# Refining a nanobody against a tetratricopeptide repeat protein

A glutamate stands out on the helical surface of this target, a tetratricopeptide repeat protein from Akkermansia sp. NBRC 115031, and all three CDR loops of the starting nanobody reach it. Every structure and binding outcome here comes from computational prediction rather than measurement.

Target sequence, possibly a single domain: RAATLGDPEAQFEIANTFQSIGDRKSAVTWLMKAAEQGFTRAQVNLGYCYETGDGVAKDLDKSAEWYNKAANLGNGEAKYLLDKLKERQR

Starting nanobody: EVQLVESGGGLVQTGDSLRLSCAASGSKYRIISMAWFRQAPGKQRELVARVYTDYPPDYADFAKVRFTISRDTAKQTVYLQMSSLRPEDTAVYYCAVMAIWNDYWGQGTQVTVSS

The two are predicted to dock like this:
Amino acid sequence: RAATLGDPEAQFEIANTFQSIGDRKSAVTWLMKAAEQGFTRAQVNLGYCYETGDGVAKDLDKSAEWYNKAANLGNGEAKYLLDKLKERQR
Amino acid sequence: EVQLVESGGGLVQTGDSLRLSCAASGSKYRIISMAWFRQAPGKQRELVARVYTDYPPDYADFAKVRFTISRDTAKQTVYLQMSSLRPEDTAVYYCAVMAIWNDYWGQGTQVTVSS
Repeated sequence: RAATLGDPEAQFEIANTFQSIGDRKSAVTWLMKAAEQGFTRAQVNLGYCYETGDGVAKDLDKSAEWYNKAANLGNGEAKYLLDKLKERQR
Repeated sequence: EVQLVESGGGLVQTGDSLRLSCAASGSKYRIISMAWFRQAPGKQRELVARVYTDYPPDYADFAKVRFTISRDTAKQTVYLQMSSLRPEDTAVYYCAVMAIWNDYWGQGTQVTVSS
């Protein structure tokens, strides 16, 4: 049922491949596909891309949104990253 | 590349203490956390403890009282102080470094606790 390109883990691995060859915009495109399906590792990486402006324009509000989504799904590293981001914005 | 070198495992008696250490080198990505996992024969790998920067560590329920994770950021080294060891703590203990794009794993160090 899950097509290879529809599988969020596969989408995340494609994003990693593009990141490894320096194609940061393509990496973000594939991160978004996996993150929208709730793959928390992709949500964390996407949040970091927005935090730093890597492959997308820097946007701390979107960064916080993606970290929060991963944290709500139980990702403790996302909660850590979100808390640290909020500390800097105070 | 991050390279992880674990040490401190071995054979001990029930009630003994051990300190595991893990030195990391070569990271080019931002490190989120460092952690210890363990895997006993026939069981799934499970988190023991995770440490961050200037943030409370995470512990598995079985580890909260008897184990302490700590980090020396200057040396990129993580430690696991294990006290009051029991035979059920027998496992291969793995050091891990969790970074934004990559997670890195050590080869593991055997801890065996005899009755």

Numbering is sequential along each chain, not by an antibody scheme. The glutamate is target Glu77. Each mutant changes the binder and is compared with the baseline, the best design so far.

## The CDR3 tip and the salt bridge

Ile100Leu changes a CDR3 residue that packs against target Tyr48 and hydrogen-bonds through its backbone to target Asn45. The modelled interface improves, and this becomes the baseline. Leucine keeps Tyr48, while binder Trp101 takes over the backbone bond to Asn45 and reaches target Phe12. Binder Arg30 loses a salt bridge to target Glu51. Moving the branch away from the backbone may let the loop settle better.

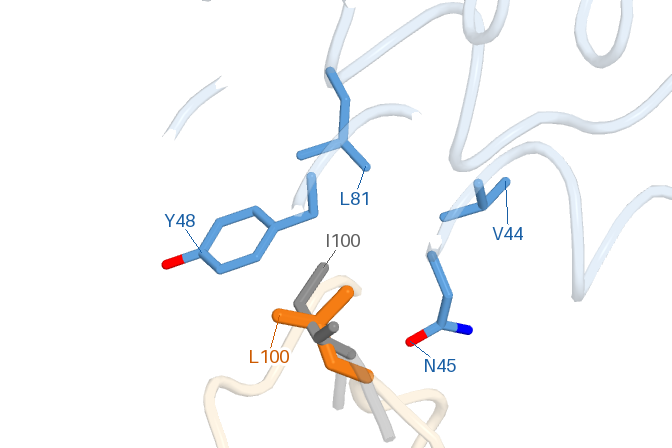
Ile100Leu, with the old side chain gray, the new one orange, and target Val44, Asn45, Tyr48 and Leu81 blue. Each close-up shows one of several predicted models, with close polar atoms joined by dashes; the text follows the consensus of the predictions, so the two can differ.

Arg50Lys alters the CDR2 residue that lies against target Glu77 and forms a salt bridge with it. The modelled interface improves, so lysine is carried forward. Both interactions persist, and the contacts alone do not explain the gain.

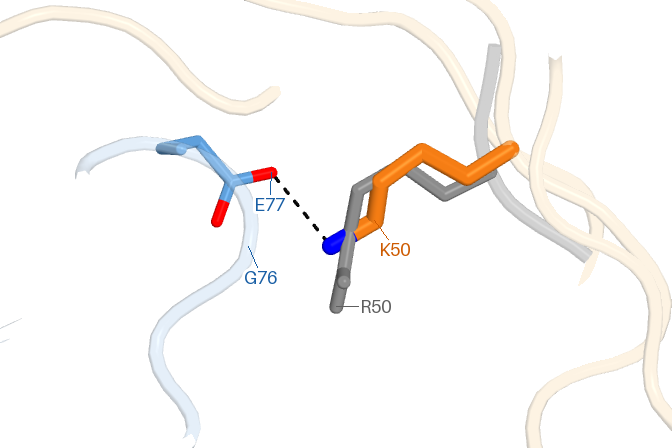
Arg50Lys beside target Gly76 and Glu77.

## CDR1 and its neighbours

Arg30Leu comes with Ser33Gly. In CDR1, Arg30 now only grazes target Tyr48, Tyr80 and Leu81, while Ser33 hydrogen-bonds to target Glu77. The modelled interface deteriorates sharply. Leu30 rests on Tyr48, but glycine makes no lasting contact, and binder Lys50 loses its hold on Glu77. Removing the hydroxyl is a plausible cause, though the changes are not separated.

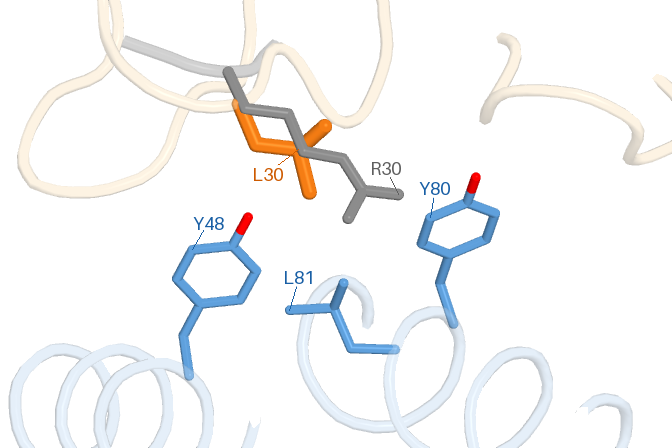
Arg30Leu near target Tyr48, Tyr80 and Leu81.

Arg30Ala and Thr53Ile pair that lightly engaged arginine with a CDR2 threonine whose backbone bonds to target Tyr80. The modelled interface is about the same, and neither change is kept. Alanine has no stable contact, and isoleucine only brushes target Tyr80 and Lys84, suggesting that neither original side chain is essential.

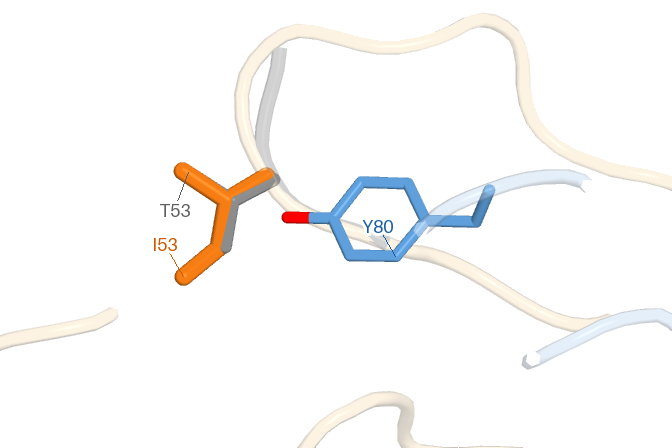
Thr53Ile beside target Tyr80.

Arg30Tyr puts a ring where arginine skims target Tyr48, Tyr80 and Leu81. The modelled interface holds level, and Arg30 stays. Tyrosine touches the same residues just as lightly, so this position seems peripheral.

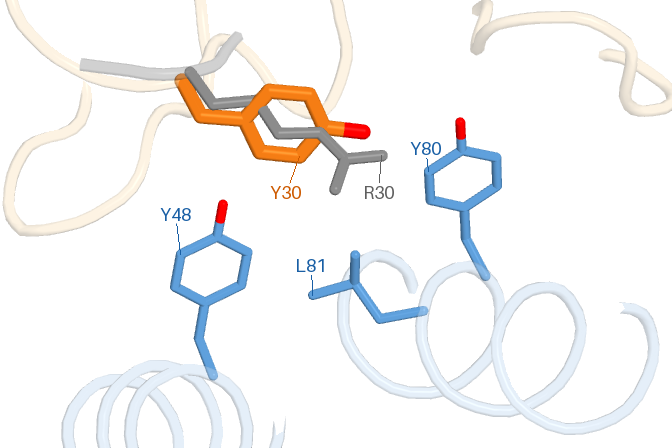
Arg30Tyr near target Tyr48, Tyr80 and Leu81.

Ile32Leu and Met98Phe change two residues that pack against target Glu77, with Ile32 also meeting target Tyr80 and Leu81. The modelled interface improves, and both join the baseline. Leu32 keeps Glu77 and Leu81, and Phe98 keeps Glu77. Their shapes may fit better around the glutamate's nonpolar stem, but neither can take the credit alone.

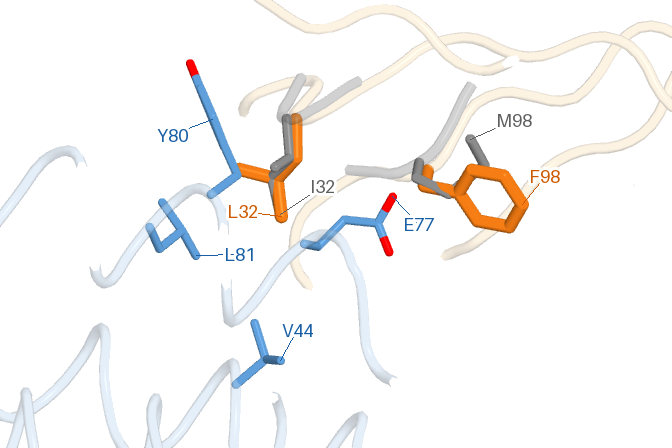
Ile32Leu and Met98Phe with target Val44, Glu77, Tyr80 and Leu81.

## Along the helix from Glu77 to Lys84

Thr53Ser accompanies Tyr55Phe. Thr53 has its backbone bond to target Tyr80, while Tyr55 packs against target Tyr80, Asp83 and Lys84 and hydrogen-bonds to Asp83. The modelled interface deteriorates greatly. The binder shifts, leaving Phe55 against target Lys84 and Arg88, and Ser53 barely reaching Arg88. Losing the tyrosine hydroxyl may release CDR2, although serine could also contribute.

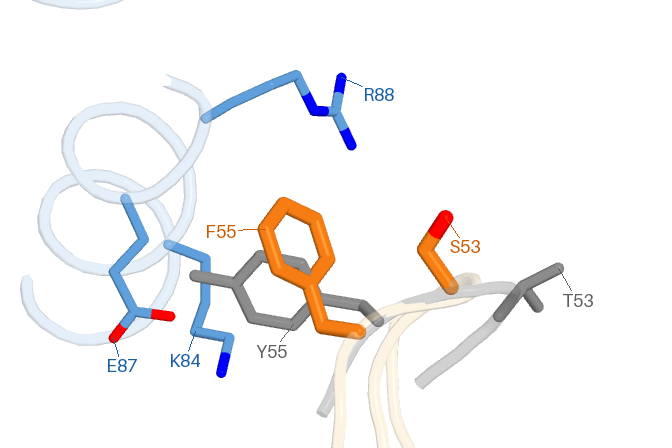
Tyr55Phe and Thr53Ser near target Lys84, Glu87 and Arg88, with the old binder overlaid on the new pose.

Lys28Arg and Lys50Arg replace a CDR1 lysine that grazes target Ser20 and the lysine paired with target Glu77. The modelled interface deteriorates. Arg28 finds no regular partner, and Arg50 keeps the salt bridge without the packing. Despite the second change, this agrees with the earlier preference for lysine at 50.

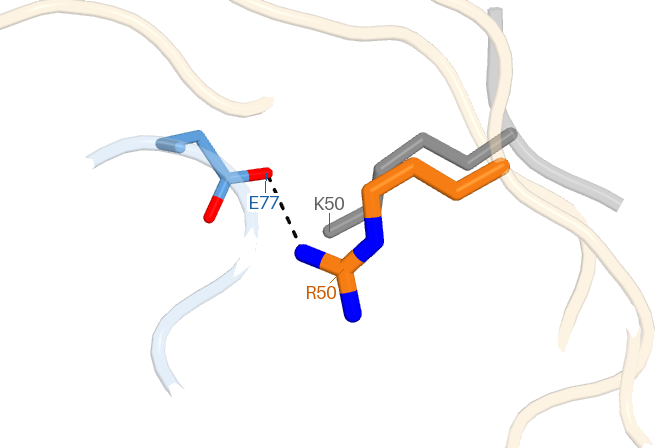
Lys50Arg beside target Glu77.

Phe98Leu removes the CDR3 ring lying against target Glu77. Here the modelled interface deteriorates. Leucine still packs there, but a flat ring probably fills the space better.

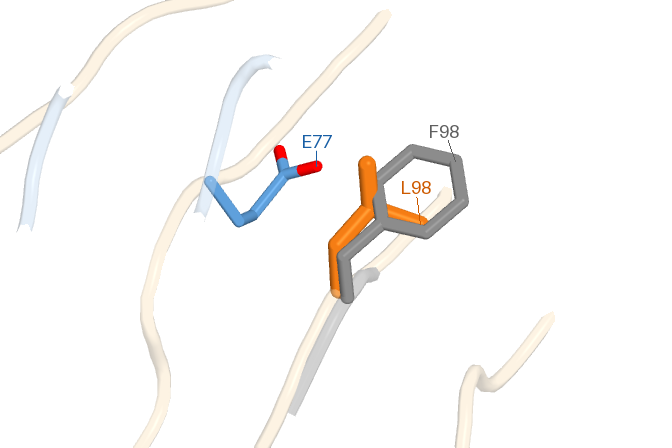
Phe98Leu beside target Glu77.

Tyr55Arg puts a positive charge in place of the ring contacting target Tyr80, Asp83 and Lys84. A large deterioration of the modelled interface follows. Arginine keeps only Tyr80 and forms no salt bridge with Asp83. Binder Asp54 trades its backbone bond to Lys84 for a salt bridge. Charge apparently cannot replace the tyrosine's fit.

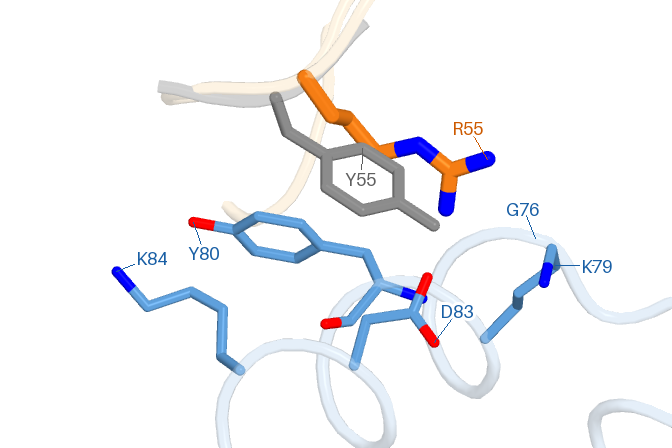
Tyr55Arg with target Gly76, Lys79, Tyr80, Asp83 and Lys84.

## Around Tyr80

Arg30Trp brings a large ring to the position that skims target Tyr48, Tyr80 and Leu81. The modelled interface is essentially unchanged, so the baseline stands. Tryptophan packs against all three, a reminder that added contact need not raise predicted affinity.

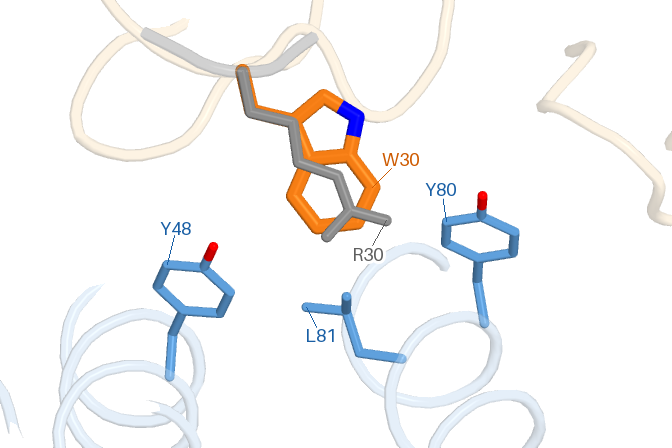
Arg30Trp with target Tyr48, Tyr80 and Leu81.

Lys50Asn shortens and neutralizes the salt-bridge partner of target Glu77. The modelled interface deteriorates severely. Asparagine makes no sustained contact, and binder Ser33 also loses its bond to Glu77. Binder Arg30 pairs with the glutamate instead, which suggests that the positive charge must come from the right place.

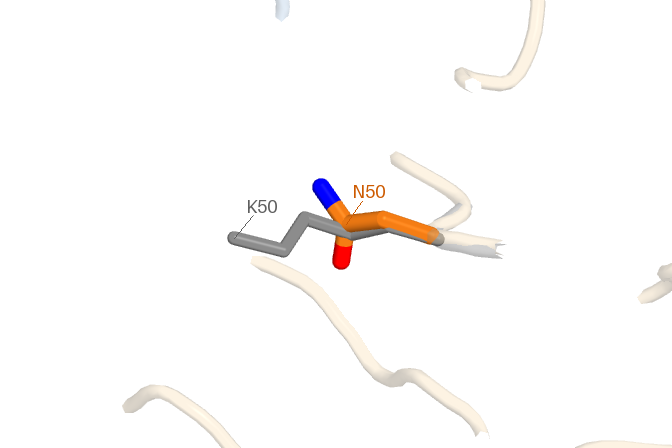
Lys50Asn, with the old binder overlaid on the new pose and no target residue near enough to draw.

Tyr55Trp enlarges the ring that sits against target Tyr80, Asp83 and Lys84. The modelled interface deteriorates markedly. Only the Tyr80 packing survives, and binder Thr53 and Asp54 lose their backbone bonds to the target. All three replacements at 55 lose the Asp83 bond, so tyrosine's size and hydroxyl likely work together.

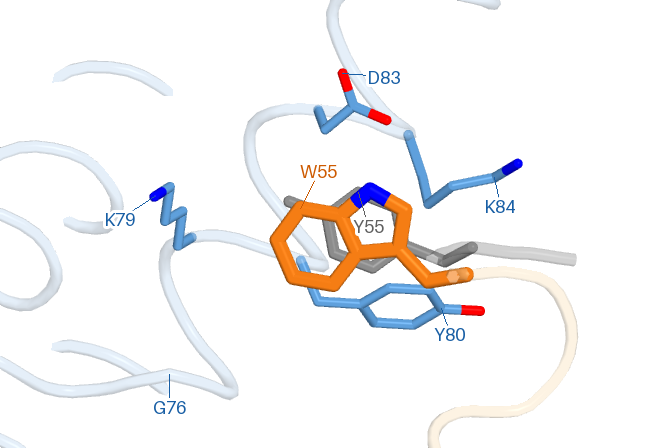
Tyr55Trp with target Gly76, Lys79, Tyr80, Asp83 and Lys84.

## CDR3 and the turn of CDR2

Leu100Ile restores the starting residue where leucine packs against target Tyr48. The modelled interface deteriorates. Isoleucine keeps Tyr48 and regains its backbone bond to target Asn45, but binder Trp101 loses a hydrogen bond to Asn45, and binder Asn102 loses one to target Asn16. Leucine again seems to help by positioning its neighbours.

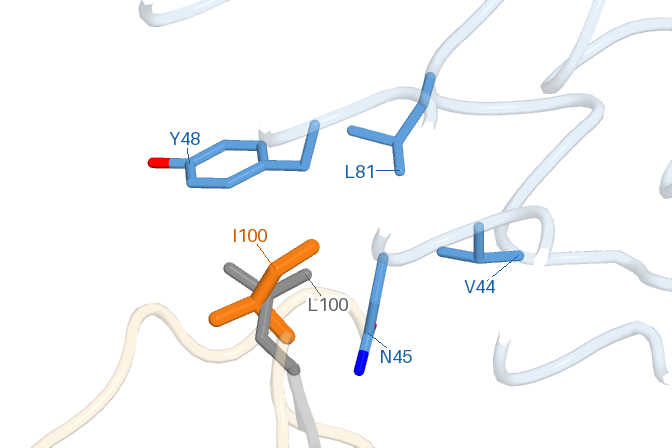
Leu100Ile with target Val44, Asn45, Tyr48 and Leu81.

Trp101Val shrinks a residue that packs against target Phe12, Ala15, Asn16, Gln19, Leu31 and Asn45, and hydrogen-bonds to target Arg41 and Asn45. The modelled interface deteriorates drastically. No reliable pose emerges, probably because valine is too small to anchor the loop in this pocket.

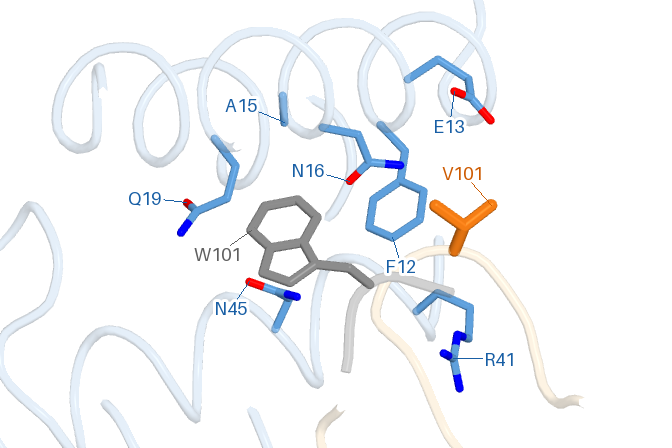
Trp101Val with target Phe12, Glu13, Ala15, Asn16, Gln19, Arg41 and Asn45.

Thr53Asp adds a negative charge where the binder's backbone bonds to target Tyr80. The modelled interface deteriorates steeply. The pose moves, aspartate has no consistent contact, and binder Leu32 leaves target Glu77 and Leu81. Since isoleucine was tolerated in a double mutant, the turn may need a β-branched residue, or the charge may suit this partly acidic helix poorly.

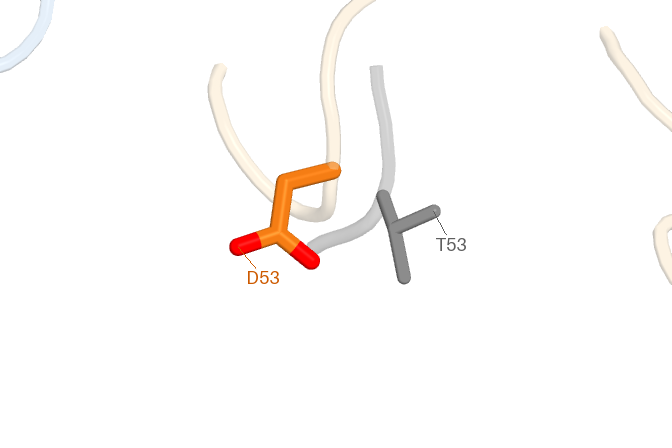
Thr53Asp, with the old binder overlaid on the new pose and no target residue near enough to draw.

Phe98Trp widens the ring that packs against target Glu77. The modelled interface deteriorates substantially. Tryptophan keeps no stable target contact, and binder Asn102 loses its bond to target Asn16. With leucine apparently too small and tryptophan too bulky, the space seems sized for phenylalanine.

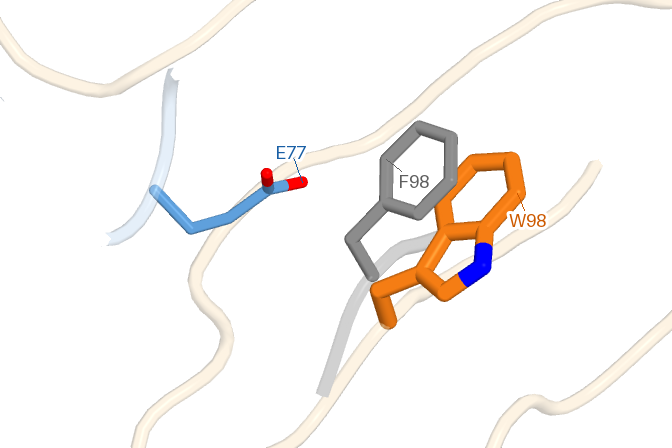
Phe98Trp beside target Glu77.

## The interface as a whole

The best design carries Ile32Leu, Arg50Lys, Met98Phe and Ile100Leu. Its modelled interface is confidently predicted and greatly improved over the start.

Final nanobody: EVQLVESGGGLVQTGDSLRLSCAASGSKYRILSMAWFRQAPGKQRELVAKVYTDYPPDYADFAKVRFTISRDTAKQTVYLQMSSLRPEDTAVYYCAVFALWNDYWGQGTQVTVSS

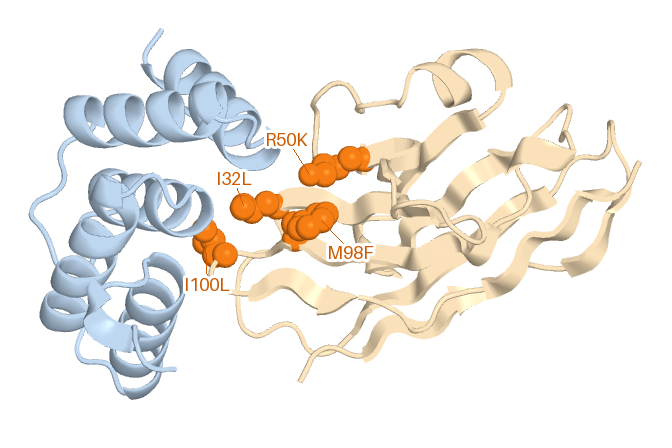
The final complex, with the target pale blue, the binder pale orange and the changed side chains as orange spheres.

The predictions favor three anchors. Around target Glu77, they favor a lysine at binder position 50 for the salt bridge, a serine at 33 for the hydrogen bond, and close packing from Leu32 and Phe98. In the pocket around target Phe12 and Asn45, they favor the large ring of binder Trp101, supported by Leu100 on target Tyr48. Along target Tyr80, Asp83 and Lys84, they favor binder Tyr55, with its ring and hydroxyl, and an uncharged, branched residue at 53.

Binder position 30 tolerates varied side chains without predicted gain. The models argue against shrinking Trp101, neutralizing Lys50, replacing Tyr55, placing aspartate at 53, or swapping Phe98 for a smaller or bulkier side chain.